Designing a Minibinder for Hydantoin Racemase

A protein surface that mixes acids, amides and histidines with a few small hydrophobic groups is awkward to grip, because a binder must replace the hydrogen bonds of the water it displaces. That was the problem posed by this site on hydantoin racemase from Salinicoccus. All structures and binding outcomes here were computed, not measured.

Target sequence: MDVLSVGIIRVFTTEDQQILHAHGNKIEKLYNINCVNRCIPDQPKGIYDDESEHKAIPKIIELAKEMEEQHAVDGIAISCAADPGLELVRQAVTIPVVGAGSCAAHMAKMVSRKIGVLTIANEVPAPMTEILGDSLVSWRKPEGVNNTADLLKEEAIEKSISSAEELIGDGAETIVFACTGYVTIGFGEILKDQLGIPVIDPVEAEGNILSFILRGG

Starting minibinder, 67 residues long: NKAEALEEILEMLKREQREILKKLRRLKMAAEDFEDKYAIEEIENEVAEEFGEYYNKVRELKEKLSQ

Predicted structure:
């Protein structure tokens, strides 16, 4: 019985093993897939503007090629809601490649025409807004939540729930996260239990799509 | 000839790396705690990197001898 393996590309540099493995651990738990967790080098602040994205993309491509050749992974996820370099990586490797943002946005559109986006940034990533189109009812950023470290605070969880309730008040019937940080605290389950509507997490979505494609697809 | 022999060696290296990685990954996924997973993963990474280096050296030799 072959163990399926996927490469999880983190788009910032970290030595923290818990942070590095957060997405892969969730995907492995949910879908029973081995994850090879790597981050790009020399990018300690990640991607936050066009210049930092341009700098990151060649490193994302090179890491993907390494994962295919040396780690023999069966597929790759660019685990960032902005899908940085997705099409370029697809051109550089022969195995399936997905991005967290597009996976989440497409999955949300399969279940609803009225989608709310919860983000911790000051905008929704362009790939997600392009896909969601007229189905995007509104988007919200919780007050006082500006990075993934803030999500560990009790106040941030309560503010995020309040923002999700506001999205429902705006007409949303499904919520999608436009960041990958909520997966660490299982916020999708918390919100689903509280609100009783579908909630799409980008890390869970990318793992689901890769699992489907690789297992028989 | 020499190029054909080196190509066979490249195929053997790739095949052995994949088989070893499969076994390590099966052990890693079966591990019950994080410390064990990381210890197995460290070996997995070393195997991937070392075989990759051997593969590149053989490929370079093949290219050199094909001139």
């Amino acid at each position: 019985m072959d163990v399926l393996s996927v490469g999880i590309i983190r788009v910032f540099t970290t030595e923290d093993q818990q942070i590095l493995h957060a997405h892969g651990n969730k995907i492995e738990k949910l879908y029973n897939i081995n994850c090879v967790n790597r981050c790009i080098p020399d990018q300690p602040k990640g991607i936050y503007d066009d210049e930092s994205e341009h700098k990151a993309i060649p490193k994302i491509i090179e890491l993907a090629k390494e994962m295919e050749e040396q780690h023999a992974v069966d597929g790759i996820a660019i685990s960032c809601a902005a899908d940085p370099g997705l099409e370029l990586v697809r051109q550089a490797v022969t195995i399936p490649v997905v991005g967290a943002g597009s996976c989440a946005a497409h999955m949300a559109k399969m279940v609803s025409r009225k989608i709310g986006v919860l983000t911790i940034a000051n905008e929704v990533p362009a790939p997600m807004t392009e896909i969601l189109g007229d189905s995007l009812v509104s988007w919200r950023k919780p007050e006082g939540v500006n990075n993934t470290a803030d999500l560990l605070k009790e106040e941030a969880i309560e503010k995020s729930i309040s923002s999700a309730e506001e999205l429902i008040g705006d007409g949303a019937e499904t919520i999608v996260f436009a960041c990958t940080g909520y997966v660490t605290i299982g916020f999708g389950e918390i919100l689903k239990d509280q609100l009783g509507i579908p909630v799409i997490d980008p890390v869970e979505a990318e793992g689901n799509i890769l699992s489907f494609i690789l297992r028989g697809g | 000839n020499k190029a054909e022999a080196l190509e066979e060696i490249l195929e053997m290296l790739k095949r052995e790396q994949r088989e070893i990685l499969k076994k390590l990954r099966r052990l890693k996924m079966a591990a019950e705690d994080f410390e064990d997973k990381y210890a197995i993963e460290e070996i997995e990474n070393e195997v991937a990197e070392e075989f990759g280096e051997y593969y590149n050296k053989v490929r370079e030799l093949k290219e050199k001898l094909s001139q």

The binder laid two helices across the target's helices, strands and loops. Each new design was made from the best so far, called the reference, and compared with it.

The first design put arginine in place of the binder's Lys22, which formed a salt bridge with the target's Asp2. Following this mutation, the binder was predicted to bind about as tightly as the reference. Arginine kept the positive charge but only grazed Asp2, and it was not adopted.

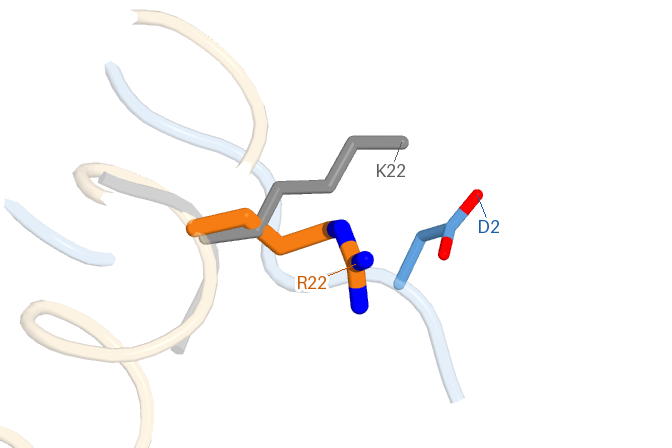
Arginine in place of Lys22 beside the target's Asp2, with the old side chain gray, the new one orange and target residues blue. Here and below, any dashes link polar atoms that lie close in one sampled model; the description keeps to bonds found in a majority of the models.

Next came tyrosine in place of Phe34, which brushed the target's Asn25. Put simply, the modelled binder stuck much as before. Tyrosine rested more fully against Asn25, but the closer contact apparently added little, and phenylalanine stayed.

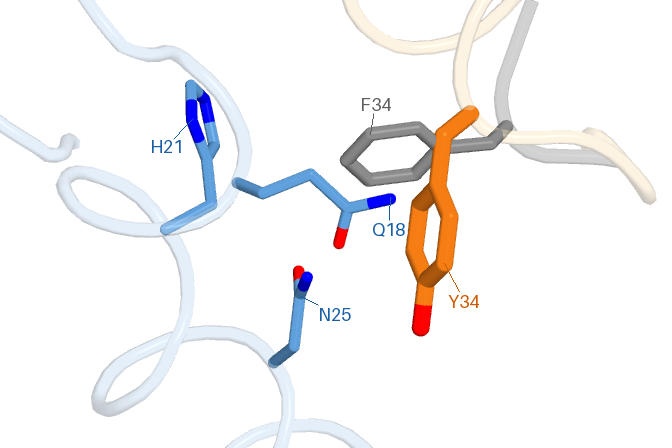
Tyrosine in place of Phe34, with the target's Gln18, His21 and Asn25.

The third design had glutamine in place of Arg18, proline in place of Arg25 and isoleucine in place of Glu41. Arg18 had touched the target's Ala72, while Glu41 had hydrogen-bonded to its His21. Arg25 had lain against the target's Ser5 and Asn34 and hydrogen-bonded to its His71 backbone. This variant was expected to bind less strongly and was dropped. It had no reliable pose, though proline, which interrupts a helix's backbone hydrogen bonds, was a plausible culprit.

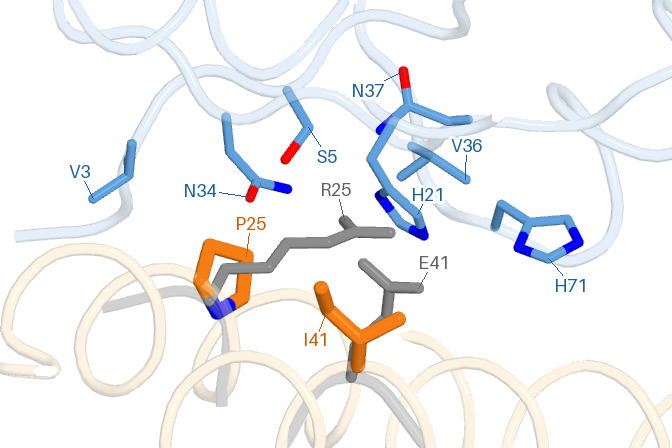
Proline in place of Arg25 and isoleucine in place of Glu41, with target residues including Ser5, His21, Asn34 and His71.

Methionine then went in place of Glu44, which skimmed the target's Asn34 and Val36. Following the mutation, predicted binding was about level, so the reference stood. Methionine only grazed Asn34. Elsewhere, Gln17 settled against the target's Gln70, Arg25 bonded to its Ala72 backbone, and Lys28 took over from Lys37 in pairing with its Glu28, all without clear benefit.

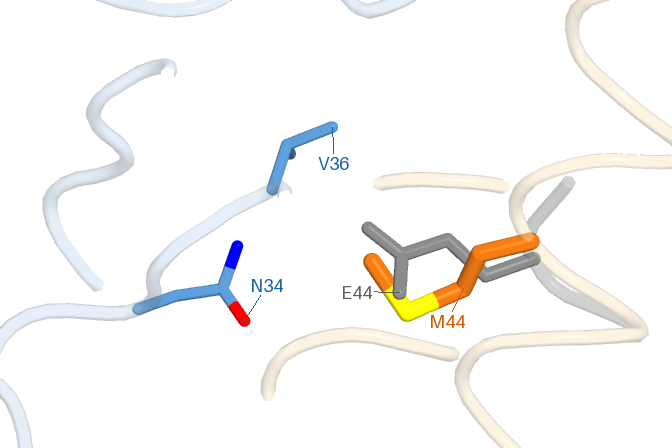
Methionine in place of Glu44, near the target's Asn34 and Val36.

The fifth design put tyrosine in place of both Arg25 and Met29, and leucine in place of Tyr38. Arg25 had reached the target's Ser5, Asn34 and His71, Met29 had covered its Glu28, Asn32, Ile33 and Asn34, and Tyr38 had met its Gln17 and His21. In short, the binder was predicted to stick less tightly and was discarded. Its placement was uncertain, but rigid rings may have fitted poorly where flexible chains had lain.

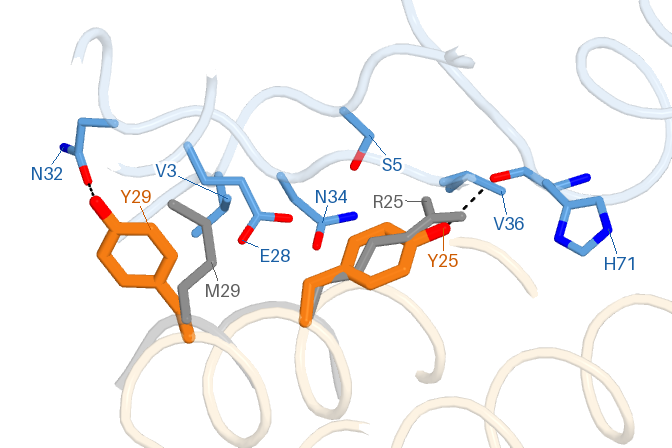
Tyrosine in place of Arg25 and Met29, with target residues including Ser5, Glu28, Asn32 and Asn34.

Another design combined serine in place of Leu21, arginine in place of Glu44 and aspartate in place of Arg59. Leu21 had leaned on the target's His71, Glu44 had skimmed a target strand, and Arg59 had paired with the target's Glu69. This variant was expected to bind far less strongly and was rejected. No dependable pose emerged. Losing a hydrophobic contact and facing Glu69 with another acid could both have hurt.

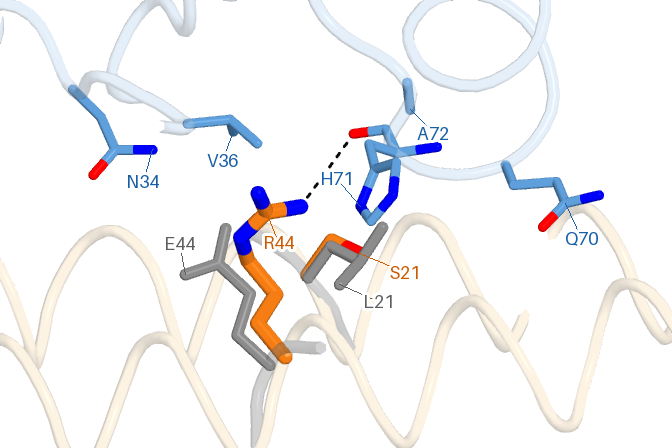
Arginine in place of Glu44 and serine in place of Leu21, with target residues including Asn34, Val36 and His71.

Lysine in place of Gln17 came together with valine in place of Met29. The glutamine had hydrogen-bonded to the target's Gln70 backbone, and the methionine had covered the patch around its Ile33. Following these mutations, computed binding was far weaker, and neither was kept. The binder could not be placed with confidence. Valine, short and ill suited to helices, may have failed to span the patch, but lysine could equally have been responsible.

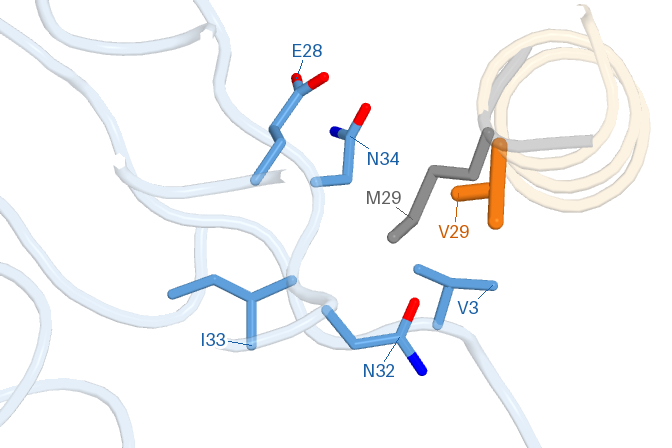
Valine in place of Met29, with the target's Val3, Glu28, Asn32, Ile33 and Asn34.

The eighth design had tyrosine in place of Phe51, lysine in place of Tyr54 and methionine in place of Lys62. None of the old residues touched the target consistently. Put simply, the binder was predicted to stick more tightly, and it became the reference. The new side chains made no lasting contact either, although the binder's Tyr55 now lay against the target's Glu69. The effect was perhaps indirect, and no single mutation could be credited.

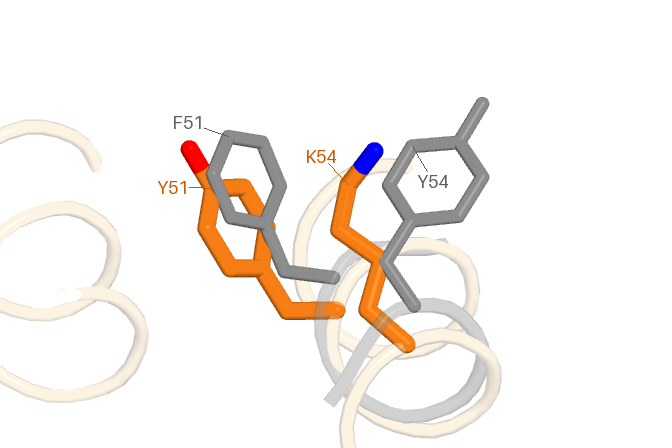
Tyrosine in place of Phe51 and lysine in place of Tyr54, with no target residue close enough to draw.

Next were asparagine in place of Gln17, which bonded to the target's Gln70 backbone, and glutamate in place of Leu27, which had no regular target partner. This variant was expected to bind more strongly, and both mutations were carried forward. The shorter amide kept the hydrogen bond, while glutamate stayed off the interface. Arg18 regained its contact with the target's Ala72, and Arg26 lost a bond to its Met1 backbone. Asparagine may have let the helix sit more snugly, but it was not tested alone.

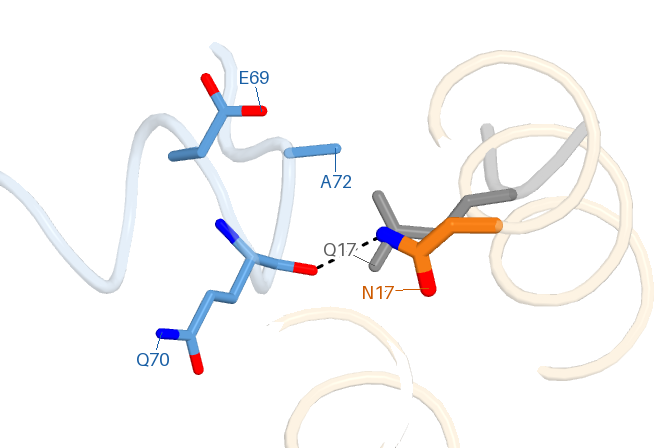
Asparagine in place of Gln17, with the target's Glu69, Gln70 and Ala72.

The tenth design put methionine in place of Arg26, leucine in place of Lys28 and lysine in place of Tyr55. The old residues had, respectively, brushed the target's Val3, hydrogen-bonded to its Asn34 and rested on its Glu69. Following these mutations, the binder was predicted to bind less tightly and was set aside. Methionine still brushed Val3 and lysine added a salt bridge to Glu69, but leucine scarcely reached Asn34. The lost hydrogen bond or aromatic ring may have outweighed the new charge pair.

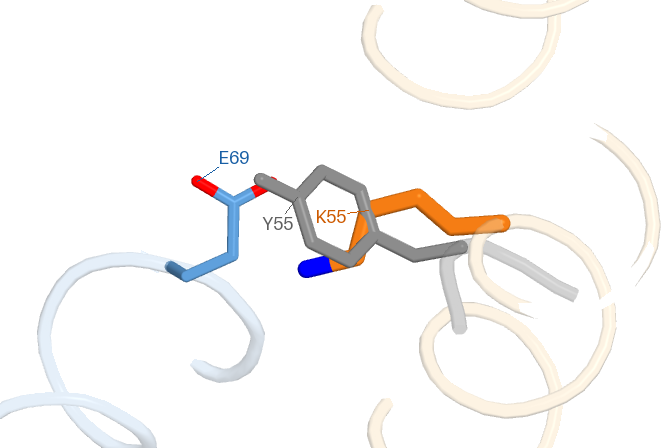
Lysine in place of Tyr55, beside the target's Glu69.

Then came proline in place of Arg18, which touched the target's Ala72, and methionine in place of Arg25, which spanned its Ser5, Asn34 and His71. In brief, the modelled binder stuck far less tightly and was dropped. No trustworthy pose was found. Proline probably disturbed the helix, and methionine cannot donate arginine's hydrogen bonds, but the effects could not be separated.

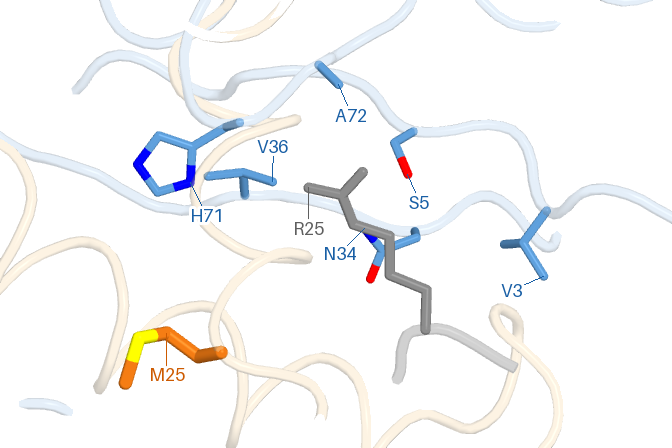
Methionine in place of Arg25, laid onto the earlier design's pose, with target residues including Ser5, Asn34, His71 and Ala72.

The twelfth design had only lysine in place of Arg18, the neighbour of the target's Ala72. This variant was expected to bind about as strongly, and arginine stayed. Lysine lay against Ala72 too, suggesting that either long, positive side chain could supply the contact.

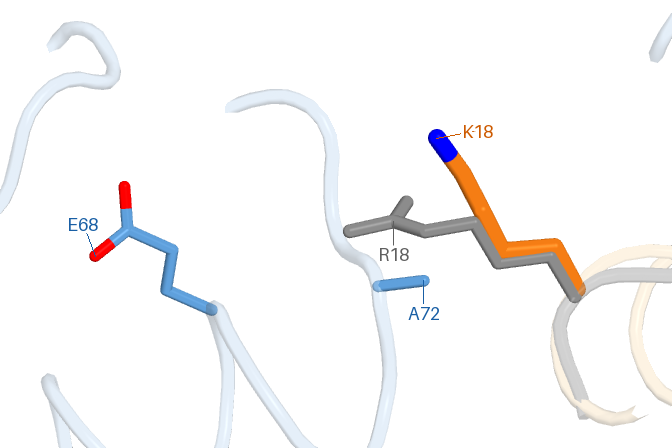
Lysine in place of Arg18, with the target's Glu68 and Ala72.

Aspartate in place of Arg26 was then joined by leucine in place of Lys28 and asparagine in place of Ala48. Arg26 had grazed the target's Val3, Lys28 had bonded to its Asn34, and Ala48 had nestled against its Gln70 and His71. Following these mutations, predicted binding was far weaker, and none was kept. Without a settled pose the cause was unclear. Asparagine may have crowded alanine's niche, and leucine again removed a hydrogen bond donor.

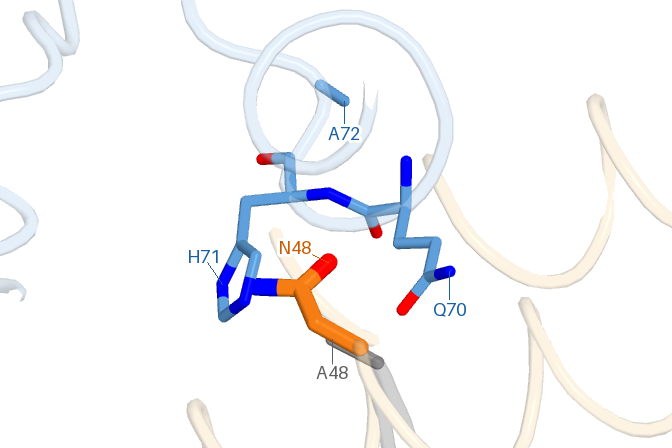
Asparagine in place of Ala48, laid onto the earlier design's pose, with the target's Gln70, His71 and Ala72.

Another design put leucine in place of Gly52, which lightly touched the target's Gln70. Put simply, the binder was predicted to stick less tightly, so glycine remained. Leucine pressed against Gln70 and Lys28 gained a bond to the target's Cys35 backbone, but Tyr55 came away from its partner, the target's Glu69. The added bulk probably disturbed the nearby fit.

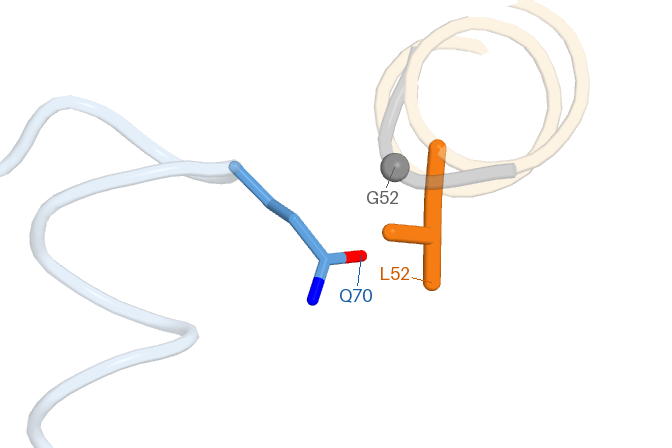
Leucine in place of Gly52, beside the target's Gln70.

Arginine in place of Lys22 came up again, with the lysine now lying against the target's Asp2 as well as forming a salt bridge to it. The variant was expected to bind about as strongly as the reference and was not adopted. Arginine reproduced both interactions, so the two positive residues appeared interchangeable.

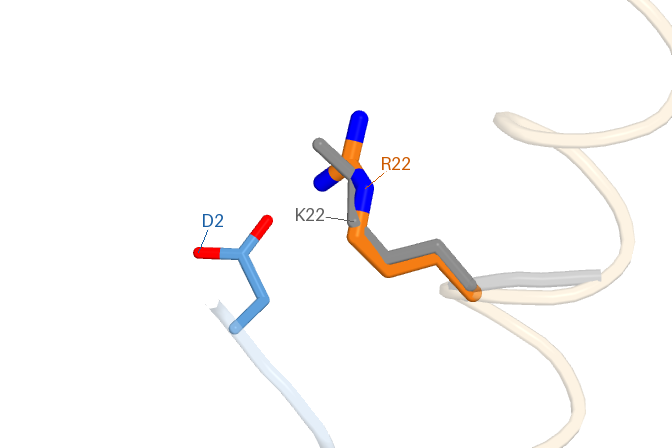
Arginine in place of Lys22, next to the target's Asp2.

Methionine in place of Glu44 also recurred, with the glutamate still skimming the target's Asn34 and Val36. Following this mutation, the binder was predicted to bind more tightly and became the reference. Methionine itself only grazed Asn34, which did not explain the gain. Elsewhere, Lys14 formed a salt bridge with the target's Glu69, Arg25 reached its Val3 and the backbone of its Ala72, and Lys37 lost its bridge to the target's Glu28. Since the same mutation had earlier been neutral, its value probably depended on the intervening changes.

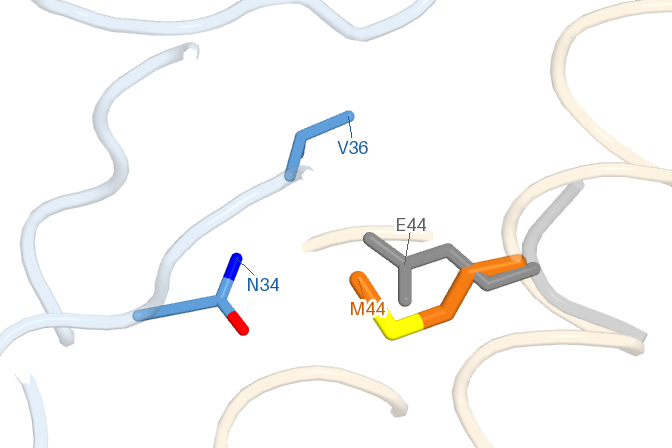
Methionine in place of Glu44, beside the target's Asn34 and Val36.

That design was the best overall, carrying Asn17, Glu27, Met44, Tyr51, Lys54 and Met62. Its interface was confidently modelled, and its predicted binding was far better than at the start.

Final sequence: NKAEALEEILEMLKRENREILKKLRREKMAAEDFEDKYAIEEIMNEVAEEYGEKYNKVRELMEKLSQ

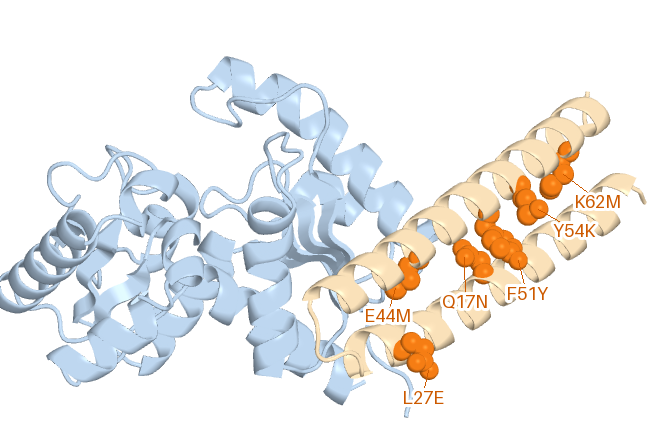
The final complex, with the target pale blue, the binder pale orange and side chains that differ from the start as orange spheres.

On the binder's first helix, the predictions favored hydrogen bond donors: an amide at 17 for the target's Gln70 backbone, arginine at 25 for its Ser5 and the backbone of His71 and Ala72, and lysine at 28 for its Glu28, Asn34 and Cys35. Hydrophobic Leu21 and flexible Met29 covered the target's His71 and the patch around its Ile33. Either lysine or arginine served at 18 and 22.

On the second helix, the favored design set Phe34, Tyr38 and Glu41 against the target helix bearing His21 and Asn25, and kept small residues at 48 and 52 beside the target's Gln70. Tyr55 and Arg59 joined the first helix's Lys14 around the target's Glu69. The predictions disfavored bulk at 52 and, with less certainty because mutations came in groups, helix prolines, an acid at 59 and replacements at 21, 25, 28, 29 or 48. Predicted gains came from keeping that core and changing its margins.